Mutations in an antibody Fv modelled against the CxxH/CxxC protein

The target is the CxxH/CxxC protein, or one domain of it: MNKVNITAHTYVCELPETIQNQIFQECKDTFKSLAFPVDIQEQLDNVKGCKMCDLEDTINVQKYYTK

The starting Fv, numbered sequentially along each chain, is: VH: QVQLVQSGAEVKKPGSSVKVSCKASGGSFSSPGAIISWVRQAPGQGLEWMGGILPDEGVANYAQKFQGRVTITADESTSTAYMELSSLRSEDTAVYYCARLIYAGGMSVWGQGTTVTVSS VL: DIQMTQSPSSVSTSVGDRVTITCRASQDISDKLAWYQQKPGKAPKLLIYDADTLQSGVPSRFSGSGSGTDFTLTISTLQPEDFATYYCQQIYSLPWTFGGGTKVDIK

All structures and all effects on binding described here are computed predictions, not measurements.

1. This design has leucine in place of both heavy Glu57 and light Trp96. The glutamate, in CDR-H2, touches target Val38 and hydrogen-bonds to target Asp39 and Gln43, close to the like-charged target Glu42; the tryptophan rests against target Ala35 and Phe36. Predicted binding is stronger, and the design becomes the incumbent. Heavy Leu57 lies against target Val38, Glu42 and Gln43. Light Leu96 makes little contact, while heavy Trp49 now reaches target Phe36. Relief of charge repulsion is a plausible cause, though either mutation could contribute.

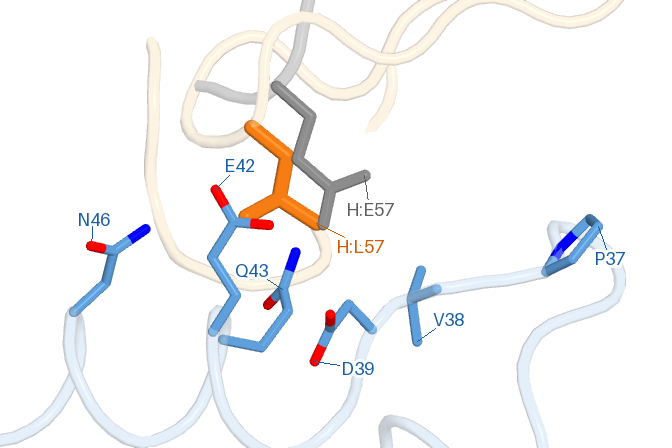
Leucine in place of heavy Glu57 near target Val38, Asp39, Glu42 and Gln43, with the old side chain gray, the new one orange and the target blue. Throughout, dashed lines are the polar contacts of just the one model drawn; the discussion ignores those that don't recur across predictions.

2. Serine goes in place of heavy Asp56, arginine in place of heavy Ile102, and alanine in place of heavy Ser108. The aspartate hydrogen-bonds to target Gln43 and Asn46, the isoleucine touches target Asp57, and heavy Ser108 has no lasting contact. The modelled interface deteriorates. Heavy Ser56 bonds only to target Gln43, and heavy Arg102 meets target Asp57 without forming a salt bridge. The lost bonds to target Asn46 may be the cost.

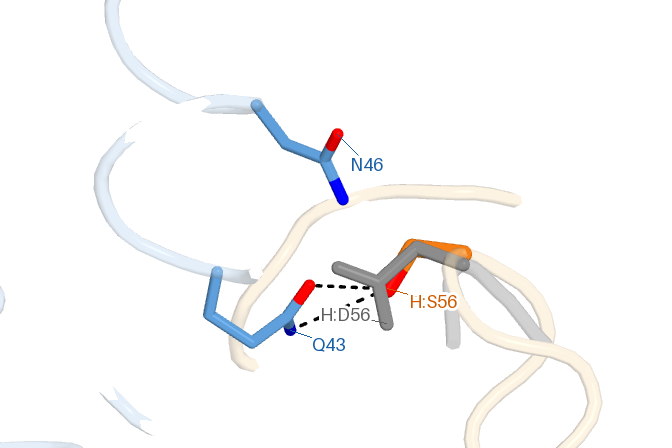
Serine in place of heavy Asp56, beside target Gln43 and Asn46.

3. Serine in place of heavy Asp56, the partner of target Gln43 and Asn46, is paired with isoleucine in place of heavy Tyr103, which spreads from CDR-H3 across target Thr30, Asp57, Thr58 and Ile59. The design comes out behind in the prediction. The serine keeps the bond to target Gln43 but holds target Asn46 only through the backbone, and the isoleucine misses target Thr30. Both replacements probably lack reach.

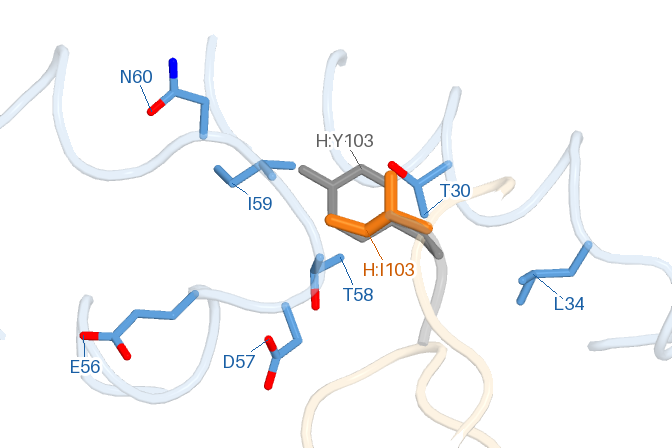
Isoleucine in place of heavy Tyr103, with target Thr30, Asp57, Thr58 and Ile59.

4. Here alanine stands in place of heavy Pro55, glutamate in place of heavy Leu57, and tryptophan in place of light Leu96. The proline has no steady partner; the heavy leucine touches target Val38, Glu42 and Gln43, and the light one grazes target Ala35 and Phe36. Predicted affinity is lower. The glutamate sits near acidic target Asp39 and Glu42, and heavy Trp49 loses target Phe36. This reversal of design 1 supports the leucine pair, although losing the proline may also matter.

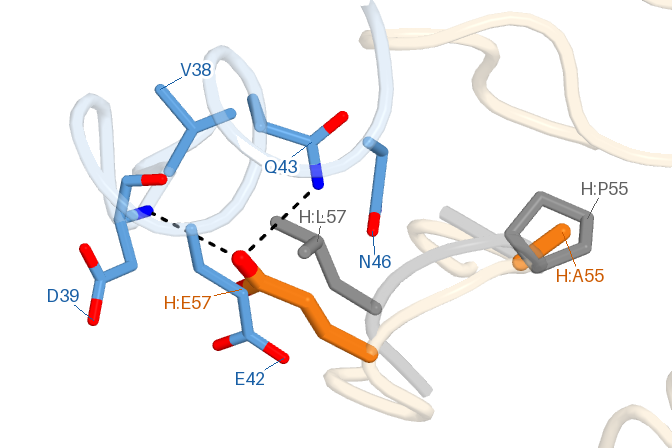
Glutamate in place of heavy Leu57 and alanine in place of heavy Pro55, near target Asp39, Glu42 and Gln43.

5. The mutations are serine in place of heavy Asp56, arginine in place of heavy Ile102, and alanine in place of heavy Gly106. The aspartate bonds to target Gln43 and Asn46, the isoleucine touches target Asp57, and the glycine has no regular contact. The design scores below the incumbent. As in design 2, the bonds to target Asn46 vanish and no salt bridge appears, suggesting a shared cause.

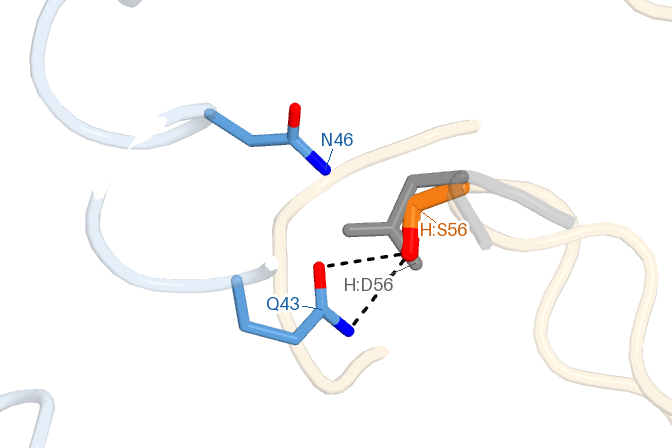
Target Gln43 and Asn46, with serine in place of heavy Asp56.

6. Arginine in place of heavy Ser31 joins serine in place of both heavy Asp56 and heavy Ile102. The original residues contact, respectively, the backbone of target Asp54, target Gln43 and Asn46, and target Asp57. Predicted binding is much weaker. Heavy Arg31 forms salt bridges with target Asp54, Glu56 and Asp57, but heavy Pro32 loses target Leu55, heavy Tyr103 stops lying against target Asp57 and Thr58, and heavy Ser56 misses target Asn46. The charge pairs apparently cannot repay the disturbed fit.

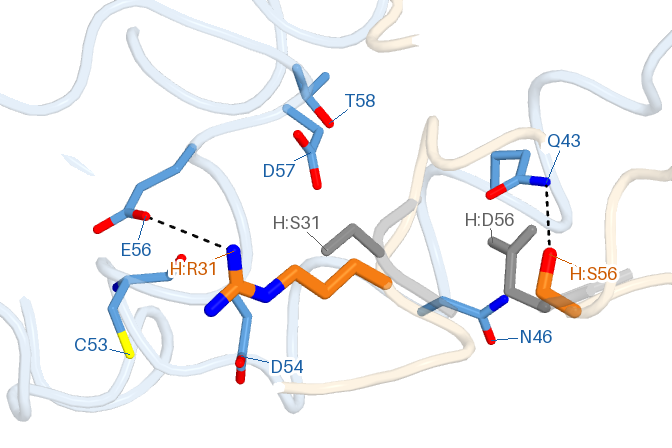
Arginine in place of heavy Ser31 and serine in place of heavy Asp56, with target Gln43, Asn46, Asp54, Glu56 and Asp57.

7. Alanine is put in place of heavy Ile53 and heavy Leu57, and tyrosine in place of heavy Arg100. The isoleucine brushes target Phe36, the leucine covers target Val38, Glu42 and Gln43, and the arginine forms a salt bridge with target Asp57. The design falls far behind in the prediction. The complex cannot be modelled reliably, so new contacts are unknown; removing the salt bridge is one candidate cause.

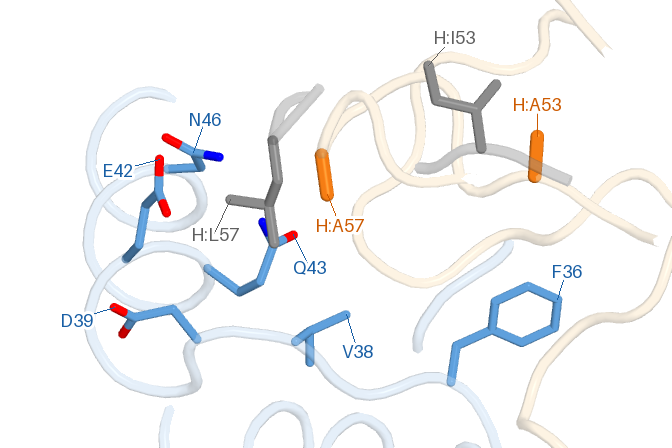
Alanine in place of heavy Leu57 and heavy Ile53, near target Phe36, Val38, Glu42 and Gln43.

8. This design carries alanine in place of heavy Val59, which has no persistent contact, and leucine in place of heavy Asn61, which touches target Phe36. Predicted affinity drops. The leucine keeps that contact and adds target Pro37, so the contacts do not explain the result.

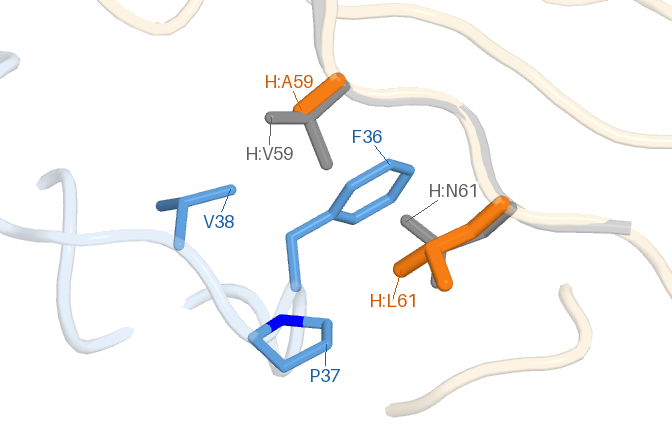
Leucine in place of heavy Asn61 and alanine in place of heavy Val59, beside target Phe36, Pro37 and Val38.

9. Arginine goes in place of heavy Pro32 and heavy Ile102, and methionine in place of heavy Tyr103. The proline, in CDR-H1, nestles among target Phe31, Val47, Cys50 and Leu55; the isoleucine touches target Asp57, and the tyrosine spans target Thr30 and Asp57 to Ile59. The modelled interface deteriorates sharply. No trustworthy arrangement emerges, perhaps because a long, charged side chain suits the proline's nonpolar surroundings poorly.

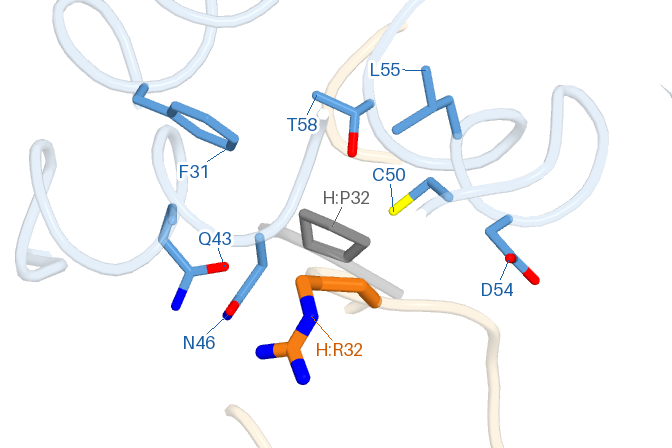
Arginine in place of heavy Pro32, among target Phe31, Cys50, Leu55 and Thr58.

10. The mutations are tyrosine in place of heavy Leu54, arginine in place of heavy Leu57, and phenylalanine in place of heavy Tyr103. The leucines together cover target Phe36, Val38, Glu42 and Gln43, while the original tyrosine spans target Thr30 and Asp57 to Ile59. The design scores far below the incumbent. Its placement is too uncertain to interpret, though crowding in CDR-H2 or the missing hydroxyl could be responsible.

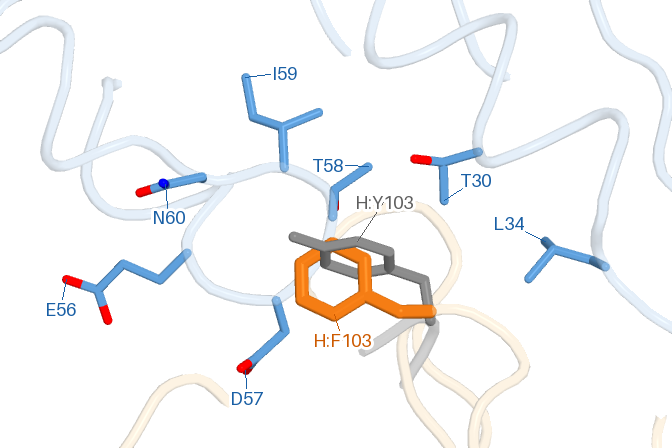
Phenylalanine in place of heavy Tyr103, with target Thr30 and Asp57 to Asn60.

11. Aspartate stands in place of heavy Ser37, threonine in place of heavy Ile102, and tyrosine in place of light Ile91. The serine grazes target Phe36, the heavy isoleucine touches target Asp57, and the light one grazes target Ala35. Predicted binding is much stronger, making this the new incumbent. The replacements keep the same contacts, but CDR-H1 changes partners: heavy Ser28 gains a backbone hydrogen bond to target Glu56, heavy Ser31 bonds to the backbone of target Asp57, and heavy Pro32 releases target Val47 and Cys50. The benefit seems indirect and cannot be assigned to one mutation.

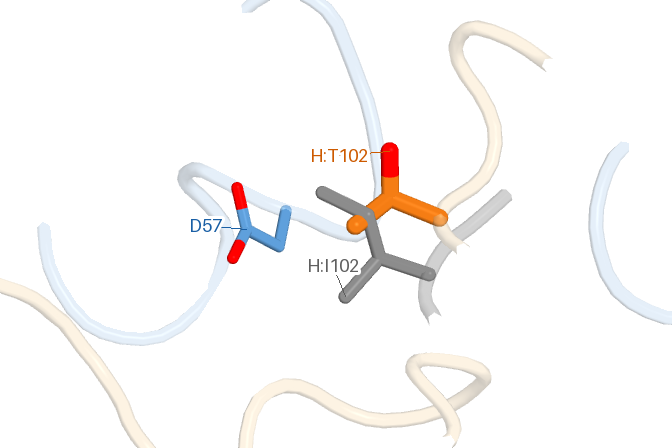
Threonine in place of heavy Ile102, beside target Asp57.

12. Tyrosine in place of heavy Ser28, which touches and bonds to target Glu56, accompanies lysine in place of heavy Thr102, which touches target Asp57. The design comes out behind in the prediction. The tyrosine lies against target Cys53 and Glu56 without the backbone bond, and heavy Tyr103 loses target Thr30. These losses may outweigh the lysine's new salt bridge with target Asp57.

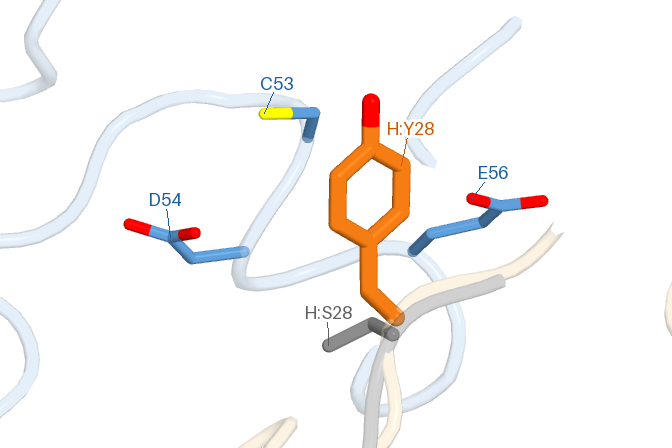
Tyrosine in place of heavy Ser28, near target Cys53, Asp54 and Glu56.

13. Leucine goes in place of heavy Gly33 and light Tyr91, and tryptophan in place of heavy Asn61. The glycine skims target Phe31, Leu34 and Gln43, the tyrosine grazes target Ala35, and the asparagine touches target Phe36. Predicted affinity is far lower. Heavy Leu33 presses against target Thr30, Phe31 and Leu34, and heavy Trp61 extends to target Pro37 and Val38, but the CDR-H1 bonds gained in design 11 disappear. The added bulk may displace that loop.

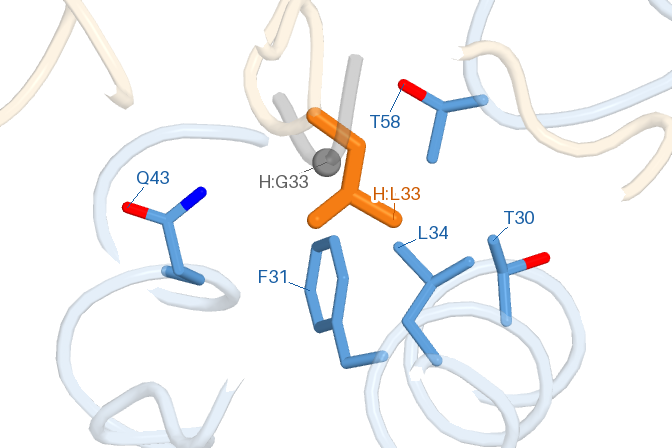
Leucine in place of heavy Gly33, with target Thr30, Phe31, Leu34 and Gln43.

14. This design has threonine in place of heavy Ser31, lysine in place of heavy Ile35, and isoleucine in place of light Tyr91. The serine bonds to the backbone of target Asp54 and Asp57, the original isoleucine rests against target Phe36, and the tyrosine grazes target Ala35. Predicted binding weakens greatly. The model finds no dependable orientation; burying a charge beside target Phe36 is a possible reason.

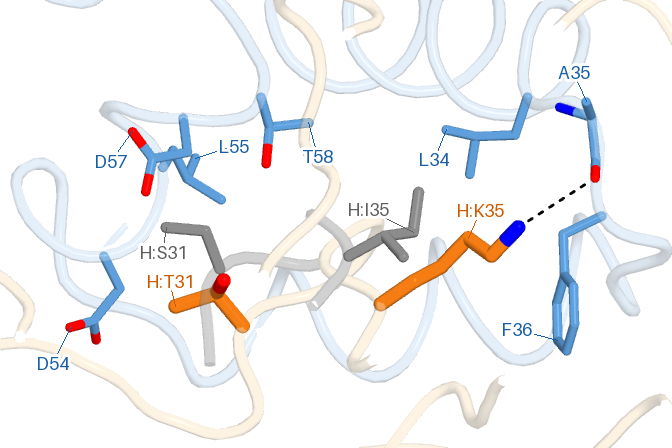
Threonine in place of heavy Ser31 and lysine in place of heavy Ile35, near target Phe36, Asp54 and Asp57.

15. Leucine is put in place of heavy Gly52, which brushes target Phe36, and methionine in place of heavy Leu57, which now touches only target Gln43. The modelled interface deteriorates markedly. The methionine keeps its predecessor's contact and heavy Leu52 bears on target Phe36. Heavy Pro32 regains target Val47 and Cys50, while the CDR-H1 bonds from design 11 are lost, again suggesting that filling a glycine's space shifts the fit.

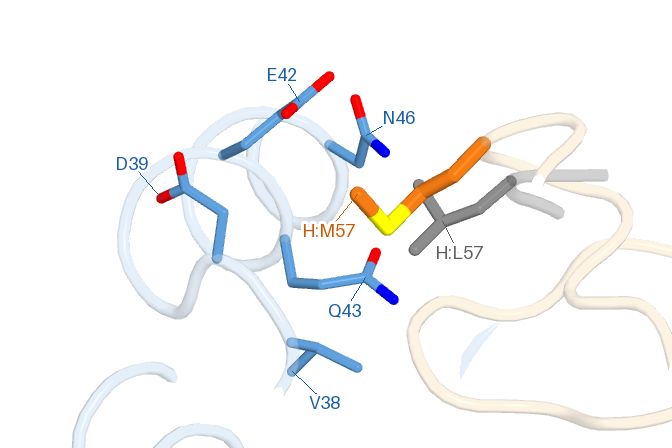
Methionine in place of heavy Leu57, near target Val38, Glu42 and Gln43.

16. The mutations are tyrosine in place of heavy Ile35, which rests against target Phe36, and alanine in place of heavy Asp56, which bonds to target Gln43. The design scores well below the incumbent. The tyrosine adds a bond to the backbone of target Phe36, but the alanine merely grazes target Asn46, and heavy Tyr103 loses its bond to target Ile59. Every design lacking heavy Asp56 trails, which suggests it matters, though it is never mutated alone.

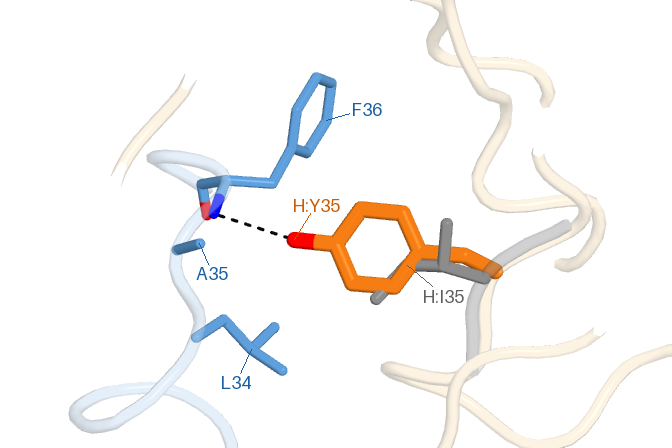
Tyrosine in place of heavy Ile35, beside target Leu34, Ala35 and Phe36.

17. Lysine stands in place of heavy Gly33, which skims target Phe31, Leu34 and Gln43, and threonine in place of heavy Arg100, the salt-bridge partner of target Asp57. The design comes out far behind in the prediction. No credible complex results. Crowding, as inferred in design 13, and the missing salt bridge, as in design 7, could both contribute.

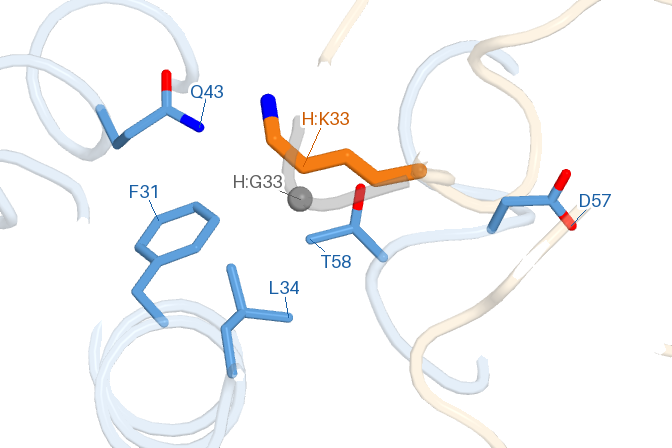
Lysine in place of heavy Gly33, laid onto the earlier design's pose, with target Phe31, Leu34 and Gln43.

Design 11 is the best overall, with much stronger predicted binding than the start and an interface modelled with moderate confidence. It carries forward leucine in place of heavy Glu57 and light Trp96, aspartate in place of heavy Ser37, threonine in place of heavy Ile102, and tyrosine in place of light Ile91.

Its sequence is: VH: QVQLVQSGAEVKKPGSSVKVSCKASGGSFSSPGAIIDWVRQAPGQGLEWMGGILPDLGVANYAQKFQGRVTITADESTSTAYMELSSLRSEDTAVYYCARLTYAGGMSVWGQGTTVTVSS VL: DIQMTQSPSSVSTSVGDRVTITCRASQDISDKLAWYQQKPGKAPKLLIYDADTLQSGVPSRFSGSGSGTDFTLTISTLQPEDFATYYCQQYYSLPLTFGGGTKVDIK

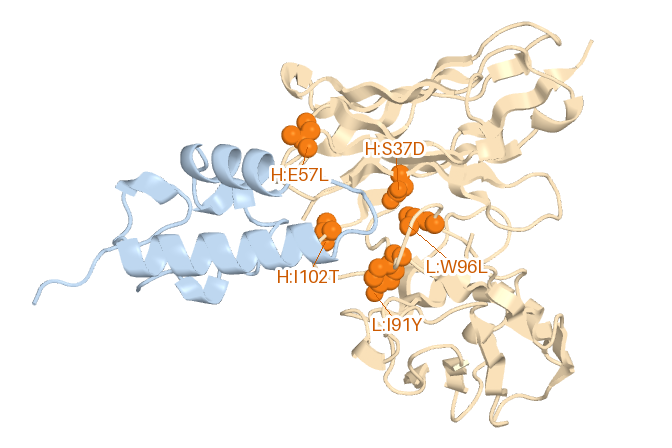
The whole final complex, with the target pale blue, the binder pale orange and side chains that differ from the start as orange spheres.

Against this target, the predictions favor small polar residues, heavy Ser28 and Ser31, along target Asp54 to Asp57, and compact, nonpolar heavy Pro32 against target Phe31 and Leu55. In CDR-H3 they favor heavy Arg100 for the salt bridge to target Asp57, a modest threonine at heavy 102, and heavy Tyr103 for packing and backbone hydrogen bonds at target Ile59 and Asn60. Target Phe36 is surrounded by uncharged heavy Ile35, Trp49 and Asn61 and light Leu94, while target Gln43 is best met by hydrogen-bonding heavy Asp56 and neutral heavy Leu57. Because mutations come in groups, each preference is an inference. The predictions disfavor an acid at heavy 57, bulk at heavy Gly33 or Gly52, positive charge at heavy 32 or 35, and extra salt bridges that come at the expense of the existing fit.